# Fitting a nanobody to a mixed polar and nonpolar surface

A surface that mixes hydrophobic side chains with carboxylates and exposed backbone poses a chemical dilemma: covering the nonpolar groups is favorable, but stripping water from their polar neighbors is costly. The site studied here, formed by strands and loops of a DUF6984 domain-containing protein from the Rhizobium/Agrobacterium group, was of this kind. All structures and binding outcomes were computed predictions, not measurements.

Target sequence: MTVIWRELTAAERQIIQRLVRHASHGNIPATWDSEHYRAAEIDAFGSIRLRPRDKADLAAGAAARPVASAYFDDKEKPDPYGPLVDIILFEAAGVLCELQICRSDGGAILREIEADGIFLITCYEQHG

Starting nanobody: EVQLVESGGGLVQAGGSLRLSCVASGIDLGFYSMAWYRQPPGNERDWVATIRFEIATYADSVKGRFTVSRDNAKNTLYLQMNSLEPEDTATYYCWDQTNRIWGQGTLVTVSS

Here is the predicted structure of the unmutated complex.
């Protein structure tokens, strides 16, 4: 099982940029820089692990938590009552660590996710 | 730790109704993408419904008959199942899509 770290794609950068700009939590840098992060693919749906270029893997025991999310309708004709794509940005210890992408039915994504097409962008509140 | 515990399964006649519950602990389920899946005997798990915030989505086979909902005060996810058919017989699982945690399941049997 080999982890391959790569540059973010343009689409990934644009999606994360929109989520970060919308996030209201104080743990995400206000001026995040996509050149600072690398991506590793973790599933067939487009989810990626995120790591800053100058950091090792996160310390053991750091828990990831969601900070922002959005939906994308991957169907050619919009249908908000059928499956939608969930897009959720995670952080741990103040550093972005994952962009999770999962269709609500667990199925394959039907078309490329477009940053301009994501909707209902929401910031998570931390409880406890 | 996150735990999901389903309940409410049982034997019901075709045309009947059941409401399943999934009680969450270790998370506030109101902020997460939560789903119901079902596994018919001898088959793979099939998606039934997903809810996050106020958006609920459904498999075509259950639209109009099943409703997913939640009660944030009780930290509980529900699946209201109406007009049940023998084909709905399955073990029903609660799934936290965001944290990737399965419940242990509750069996629903629909007799003809």
């Amino acid at each position: 099982m080999t982890v391959i770290w790569r540059e973010l794609t343009a689409a990934e950068r644009q999606i994360i940029q929109r989520l970060v700009r919308h996030a209201s939590h104080g743990n995400i840098p206000a001026t995040w820089d996509s050149e600072h992060y690398r991506a590793a693919e973790i599933d067939a749906f487009g989810s990626i692990r995120l790591r800053p270029r100058d950091k090792a893997d996160l310390a053991a025991g750091a828990a990831a938590r969601p900070v922002a999310s959005a939906y994308f309708d991957d169907k050619e004709k919009p249908d908000p009552y059928g499956p939608l794509v969930d897009i959720i940005l995670f952080e741990a210890a103040g550093v972005l660590c994952e962009l999770q992408i999962c269709r609500s039915d667990g199925g394959a994504i039907l078309r490329e996710i477009e940053a301009d097409g994501i909707f209902l962008i929401t910031c998570y509140e931390q409880h406890g | 730790e996150v735990q999901l515990v389903e309940s409410g399964g049982g034997l019901v006649q075709a045309g009947g109704s059941l409401r399943l519950s999934c009680v969450a602990s270790g998370i506030d389920l109101g902020f997460y993408s939560m789903a119901w899946y079902r596994q018919p005997p001898g088959n793979e798990r099939d998606w039934v419904a997903t809810i996050r915030f106020e958006i609920a989505t459904y498999a075509d086979s259950v639209k109009g008959r099943f409703t997913v909902s939640r009660d944030n005060a009780k930290n509980t996810l529900y699946l209201q199942m109406n007009s049940l058919e023998p084909e709905d017989t399955a073990t029903y699982y609660c799934w936290d899509q965001t944290n990737r945690i399965w419940g242990q399941g509750t069996l629903v049997t629909v007799s003809s």

Residues were numbered sequentially along each chain, without an antibody numbering scheme. All mutations were made in the binder, each time on the running best.

## 1. R52F and F53L

In CDR2, binder Arg52 formed a salt bridge with target Asp86 and hydrogen bonds with Ser69, Ala70 and Tyr71, while binder Phe53 lay against target Thr122 and Tyr124. The R52F and F53L substitutions enhanced predicted affinity and were carried forward.

Phe52 covered target Ser69, Tyr71, Asp86 and Ile88, Leu53 retained Thr122, and the backbones of binder Glu54 and Ile55 gained hydrogen bonds to target Tyr71. A broad nonpolar ring may have suited this patch better than a charge that was costly to bury, although neither mutation was tested alone.

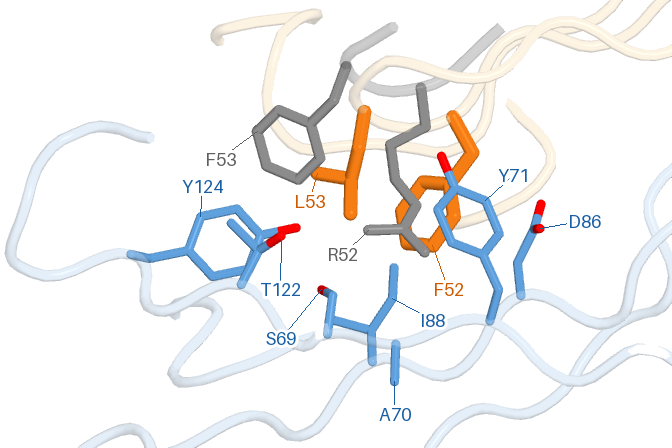
R52F and F53L near target Tyr71, Asp86 and Thr122, with old side chains gray, new ones orange and target residues blue. Here and below, any dashes link polar atoms that lie close in one sampled model; the text goes by what most predictions agree on, which may be fewer bonds.

## 2. F52M and T98I

F52M removed the ring covering target Tyr71 and Ile88, and T98I replaced a CDR3 threonine contacting target Phe90 and Gln100. The mutant was predicted to bind far more loosely than the running best. No reliable complex emerged, so loss of the flat ring remained only a possible cause.

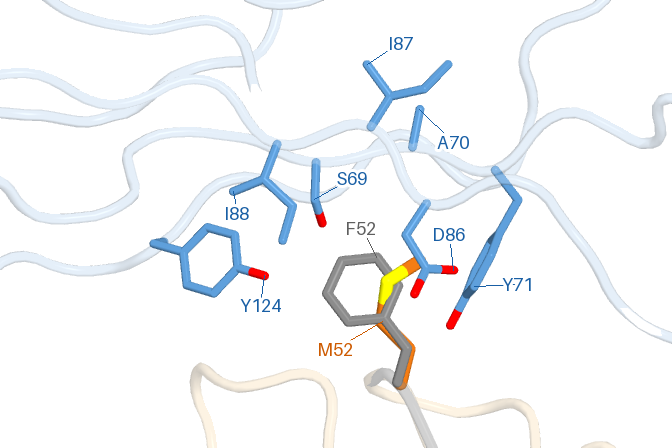
F52M beside target Tyr71, Asp86 and Ile88.

## 3. G30E and T98S

Binder Gly30, in CDR1, had no persistent contact, whereas Thr98 touched target Phe90 and bonded through its backbone to Gln100. When G30E and T98S were evaluated, the result was a tighter predicted binder, which became the running best.

Ser98 gave up target Phe90 but added a hydrogen bond to Gln100, and binder Glu30 found no steady partner. The small hydroxyl side chain offered a plausible, though unisolated, explanation.

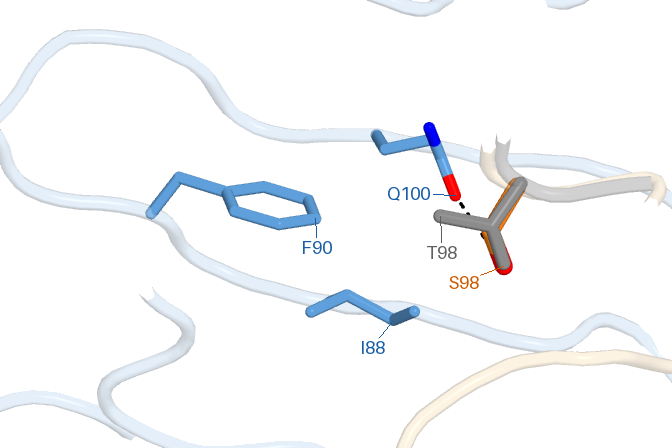
T98S with target Ile88, Phe90 and Gln100.

## 4. F52I and L53G

Binder Phe52 and Leu53 both now rested on target Ser69 and Tyr71. Placed in the running best, F52I and L53G seemed strongly unfavorable to modelled binding. The binder could not be placed confidently; branched isoleucine may have substituted poorly for a ring, and glycine may have loosened CDR2.

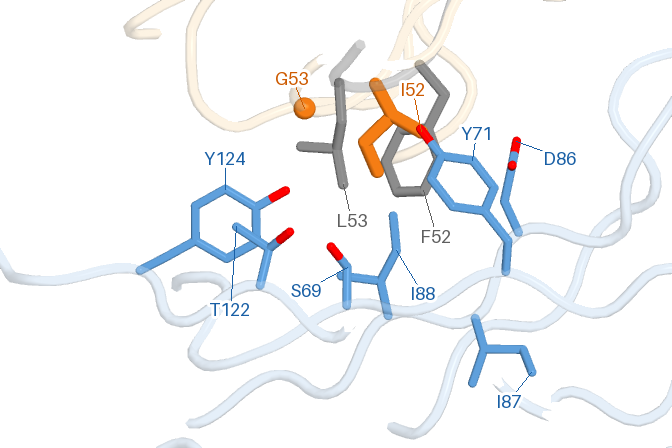
F52I and L53G near target Ser69, Tyr71 and Ile88.

## 5. F31D and F52R

F31D replaced a CDR1 ring lying on target Pro66 and Tyr124, and F52R replaced the ring over Asp86 with the original arginine. Against the target, this mutant was predicted to perform worse than the running best.

Arg52 recovered its salt bridge, and Asp31 lost target Pro66 while bonding to His127. The backbone bond from binder Glu54 to target Tyr71 disappeared. The added polar contacts apparently did not repay these losses.

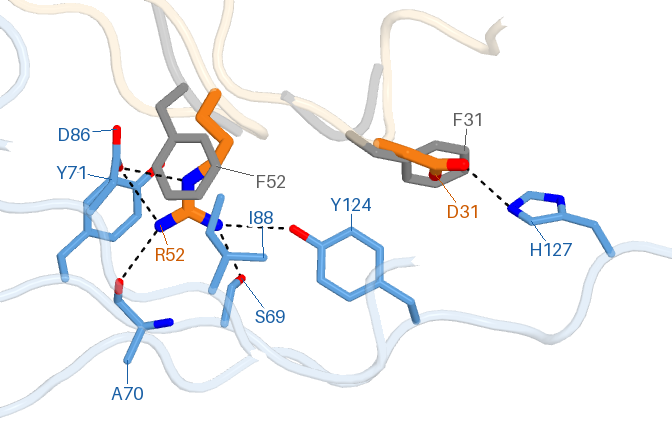
F31D and F52R with target Asp86, Tyr124 and His127.

## 6. S33I and T50S

Binder Ser33 hydrogen-bonded to target Asp86, and binder Thr50 to the backbone of target Ser104. The S33I and T50S substitutions greatly reduced predicted affinity. The resulting geometry was uncertain, but isoleucine would have denied the carboxylate a hydroxyl partner.

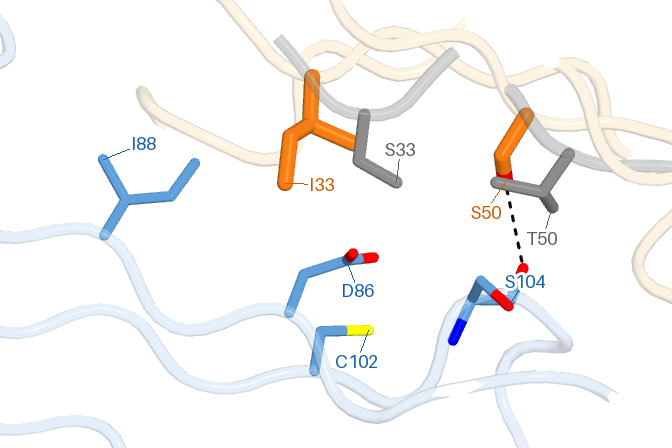
S33I and T50S beside target Asp86 and Ser104.

## 7. F52I and E54D

F52I again removed the ring over target Ile88, while E54D shortened a residue whose backbone bonded to target Tyr71. Binding was expected to be much looser than for the running best. No dependable pose was found. Both isoleucine mutants had fared badly, suggesting that the ring mattered, although each carried another mutation.

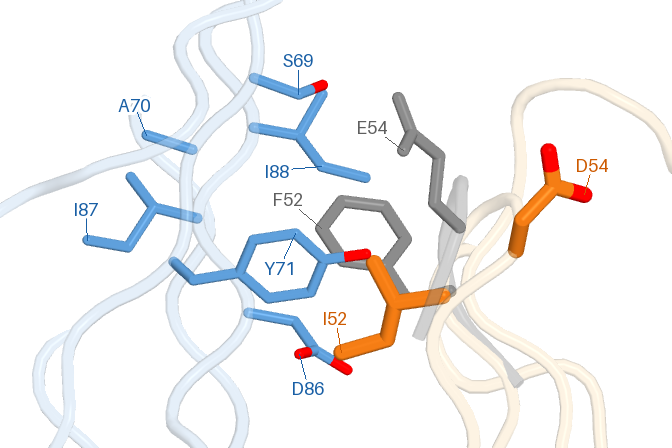
F52I and E54D laid onto the earlier pose, near target Tyr71 and Asp86.

## 8. F52P and T57N

Binder Phe52 bonded through its backbone to target Tyr71, while Thr57 touched target Gly82 and Pro83 and hydrogen-bonded to Ser104. Evaluation of F52P with T57N gave a far looser predicted binder. Its contacts could not be assigned, but proline, lacking an amide hydrogen, could have disturbed backbone pairing.

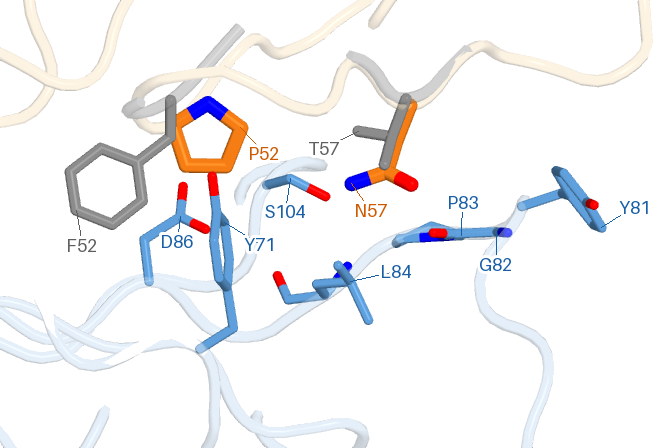
F52P and T57N superimposed on the earlier pose, with target Tyr71, Pro83 and Ser104.

## 9. L53Y and R100E

Binder Leu53 met target Ser69 and Tyr71, and binder Arg100 formed a salt bridge with target Asp43. L53Y and R100E appeared highly unfavorable to computed binding. No trustworthy arrangement was obtained; crowding in CDR2 and charge repulsion in CDR3 were both possible.

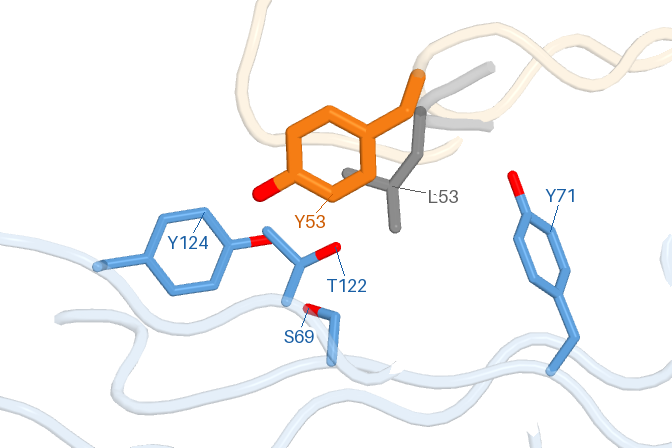
L53Y laid onto the earlier pose, near target Ser69, Tyr71 and Thr122.

## 10. M34I and Q97F

Binder Met34 made no lasting contact, while Gln97 in CDR3 touched target Cys102 and bonded to the Arg103 backbone. The M34I and Q97F mutant performed better in the prediction and became the running best.

Phe97 spread across target Cys102, Ser104 and Gly106, although the Arg103 bond and the backbone bond of binder Ser98 were lost. A flat ring probably suited these small residues. Binder Ile34 had no steady contact but may have contributed indirectly.

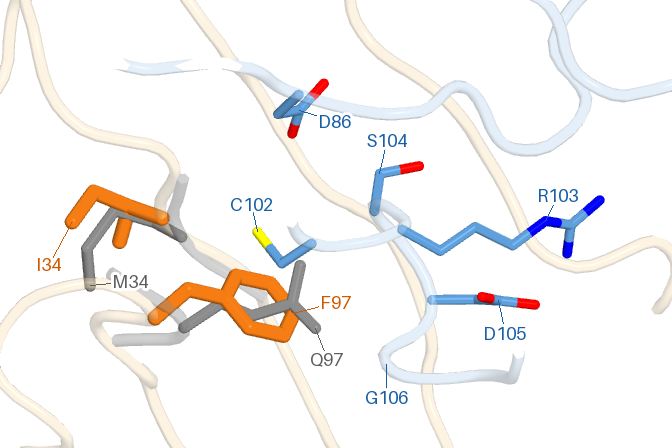
Q97F and M34I with target Cys102, Ser104 and Gly106.

## 11. D28T and Y32W

In CDR1, binder Asp28 lacked a stable partner, and Tyr32 lay against target Pro66 and Phe90. The D28T and Y32W substitutions sharply reduced computed affinity. Trp32 kept both partners and Thr28 gained none, so the contacts did not explain the loss.

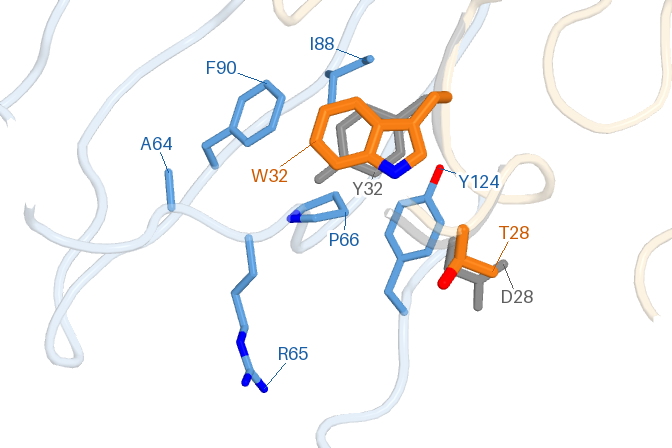
Y32W and D28T with target Pro66 and Phe90.

## 12. Y32V and I55L

Y32V shrank the same tyrosine, and I55L reshaped a CDR2 side chain touching target Tyr71, Leu84 and Leu120. The mutant was modelled as binding far more loosely. Val32 no longer reached target Pro66 or Phe90, and Leu55 lost target Leu84, so poorer packing at either position could have been responsible.

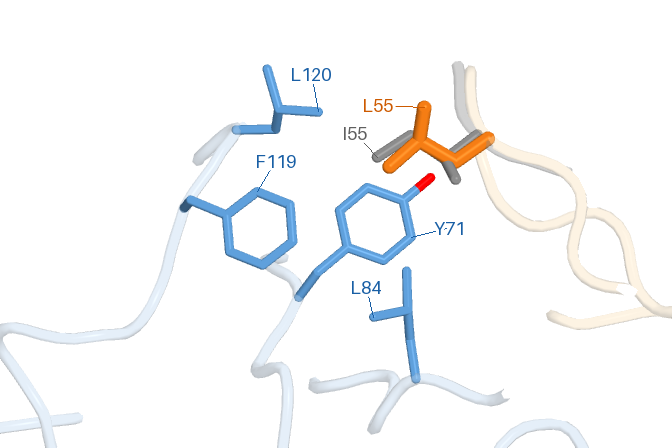
I55L among target Tyr71, Leu84 and Leu120.

## 13. T50L and L53W

Binder Thr50 bonded to the backbone of target Ser104, and binder Leu53 now rested on target Thr122. With T50L and L53W, the resulting binder was predicted to be much looser. No convincing pose was available, but added bulk or the missing hydroxyl may have been to blame.

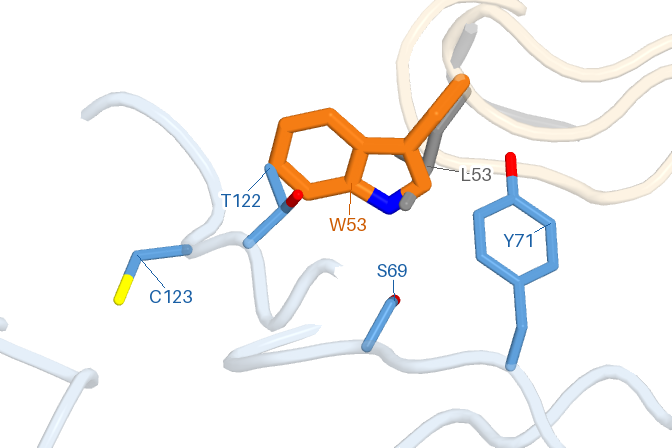
L53W superimposed on the earlier pose, beside target Tyr71 and Thr122.

## 14. F97L and S98R

Binder Phe97 covered target Cys102, Ser104 and Gly106, while Ser98 bonded to target Gln100. In the running best, F97L and S98R seemed very unfavorable to predicted binding.

Leu97 reached only target Cys102. Arg98 lay along target Phe90 and Gln100 and paired with target Glu98, while binder Tyr32 lost target Pro66. The new salt bridge apparently could not offset the lost packing and hydrogen bond.

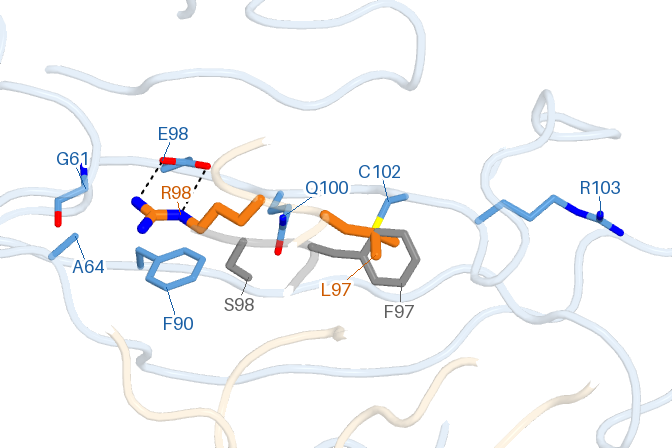
F97L and S98R with target Phe90, Glu98, Gln100 and Cys102.

## 15. F52H and S98N

F52H changed the ring over target Ser69 and Ile88, and S98N lengthened the partner of target Gln100. This mutant was computed to perform far worse than the running best.

Asn98 gained contacts, but His52 lost target Ser69, and binder Glu54 and Tyr58 lost backbone bonds to target Tyr71 and Tyr81, respectively. A smaller, more polar ring may have seated CDR2 less well.

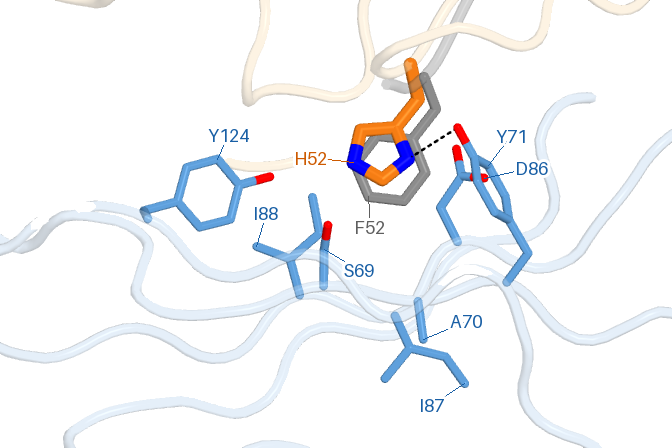
F52H near target Ser69, Tyr71 and Asp86.

## 16. F31V and F97S

Binder Phe31 contacted target Pro66 and Tyr124, and Phe97 covered the patch around target Cys102. The F31V and F97S substitutions greatly lowered predicted affinity. Val31 retained both partners, whereas Ser97 only grazed target Cys102, making the missing CDR3 ring the likelier cause.

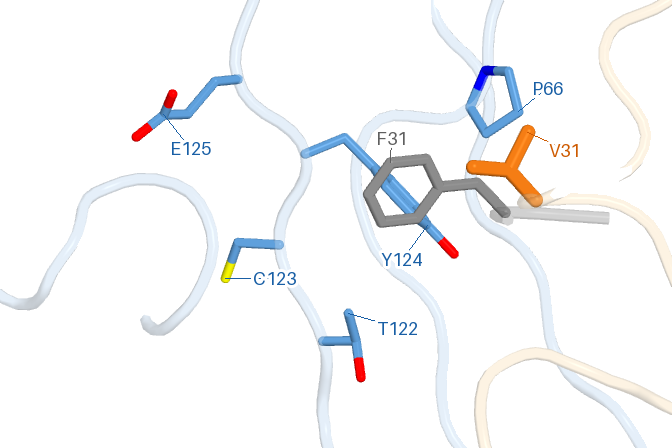
F31V beside target Pro66 and Tyr124.

## 17. F31Y and Y32A

F31Y and Y32A altered the adjacent rings that together covered target Pro66, Phe90 and Tyr124. The prediction indicated far looser binding. The pose was unresolved, but the result resembled that of the other mutant lacking a ring at binder position 32.

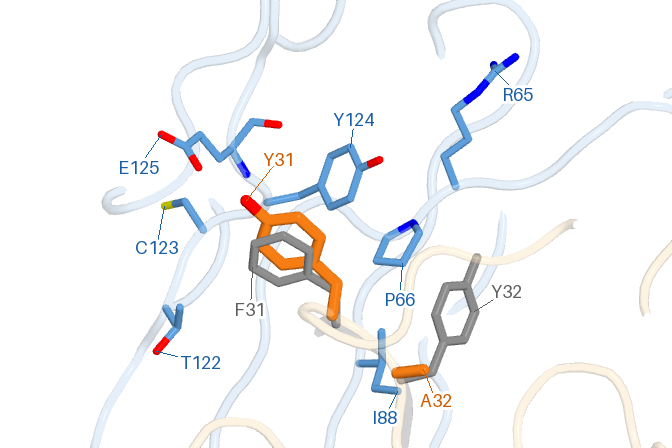
F31Y and Y32A laid onto the earlier pose, with target Pro66, Phe90 and Tyr124.

## 18. F31D and F52R

F31D and F52R again replaced the rings over target Pro66 and Asp86, now in a binder carrying Ile34 and Phe97. On evaluation, the mutant was a looser predicted binder than the running best.

Arg52 regained its salt bridge, but Asp31 touched only target Tyr124, and binder Glu54 and Ile55 lost their backbone bonds to target Tyr71. Charge pairing again seemed insufficient compensation.

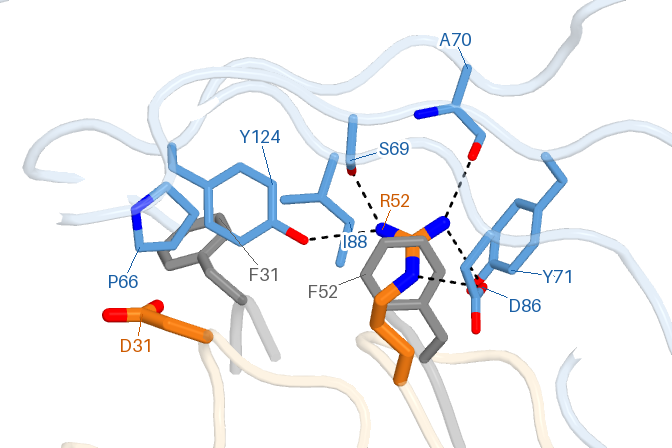
F31D and F52R near target Pro66, Tyr71, Asp86 and Tyr124.

## What the predictions favored

The best design was mutant 10, which carried G30E, M34I, R52F, F53L, Q97F and T98S. It had a confidently modelled interface and was predicted to bind far better than the starting nanobody.

Final sequence: EVQLVESGGGLVQAGGSLRLSCVASGIDLEFYSIAWYRQPPGNERDWVATIFLEIATYADSVKGRFTVSRDNAKNTLYLQMNSLEPEDTATYYCWDFSNRIWGQGTLVTVSS

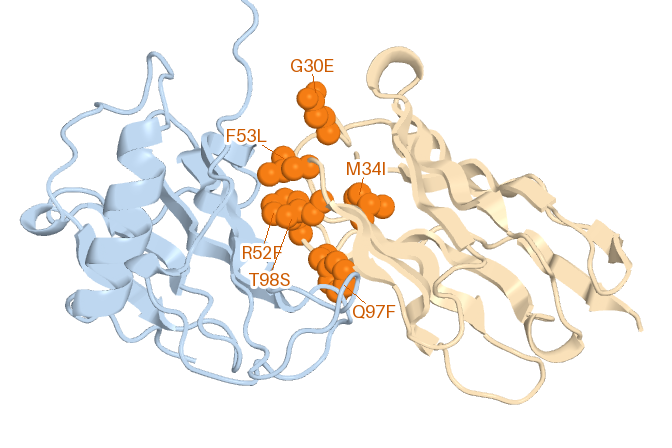
The final complex, with the target pale blue, the binder pale orange and side chains differing from the start as orange spheres.

Because mutations came in pairs, preferences at single positions remained inferences. The predictions favored binder aromatics on three patches: Phe52 over target Tyr71 and Ile88, Phe97 over target Cys102 and Gly106, and Phe31 with Tyr32 around target Pro66. Aliphatic Leu53 and Ile55 completed the binder's CDR2 packing, alongside backbone bonds to target Tyr71 and Tyr81.

Polar groups appeared best served by small hydroxyl residues: binder Ser33 for target Asp86, binder Thr50 and Thr57 for target Ser104, and binder Ser98 for target Gln100. The predictions disfavored mutants that shrank the rings at binder positions 31, 32, 52 or 97, enlarged these hydroxyl residues, introduced tryptophan at 32 or 53, or traded aromatic packing for a salt bridge.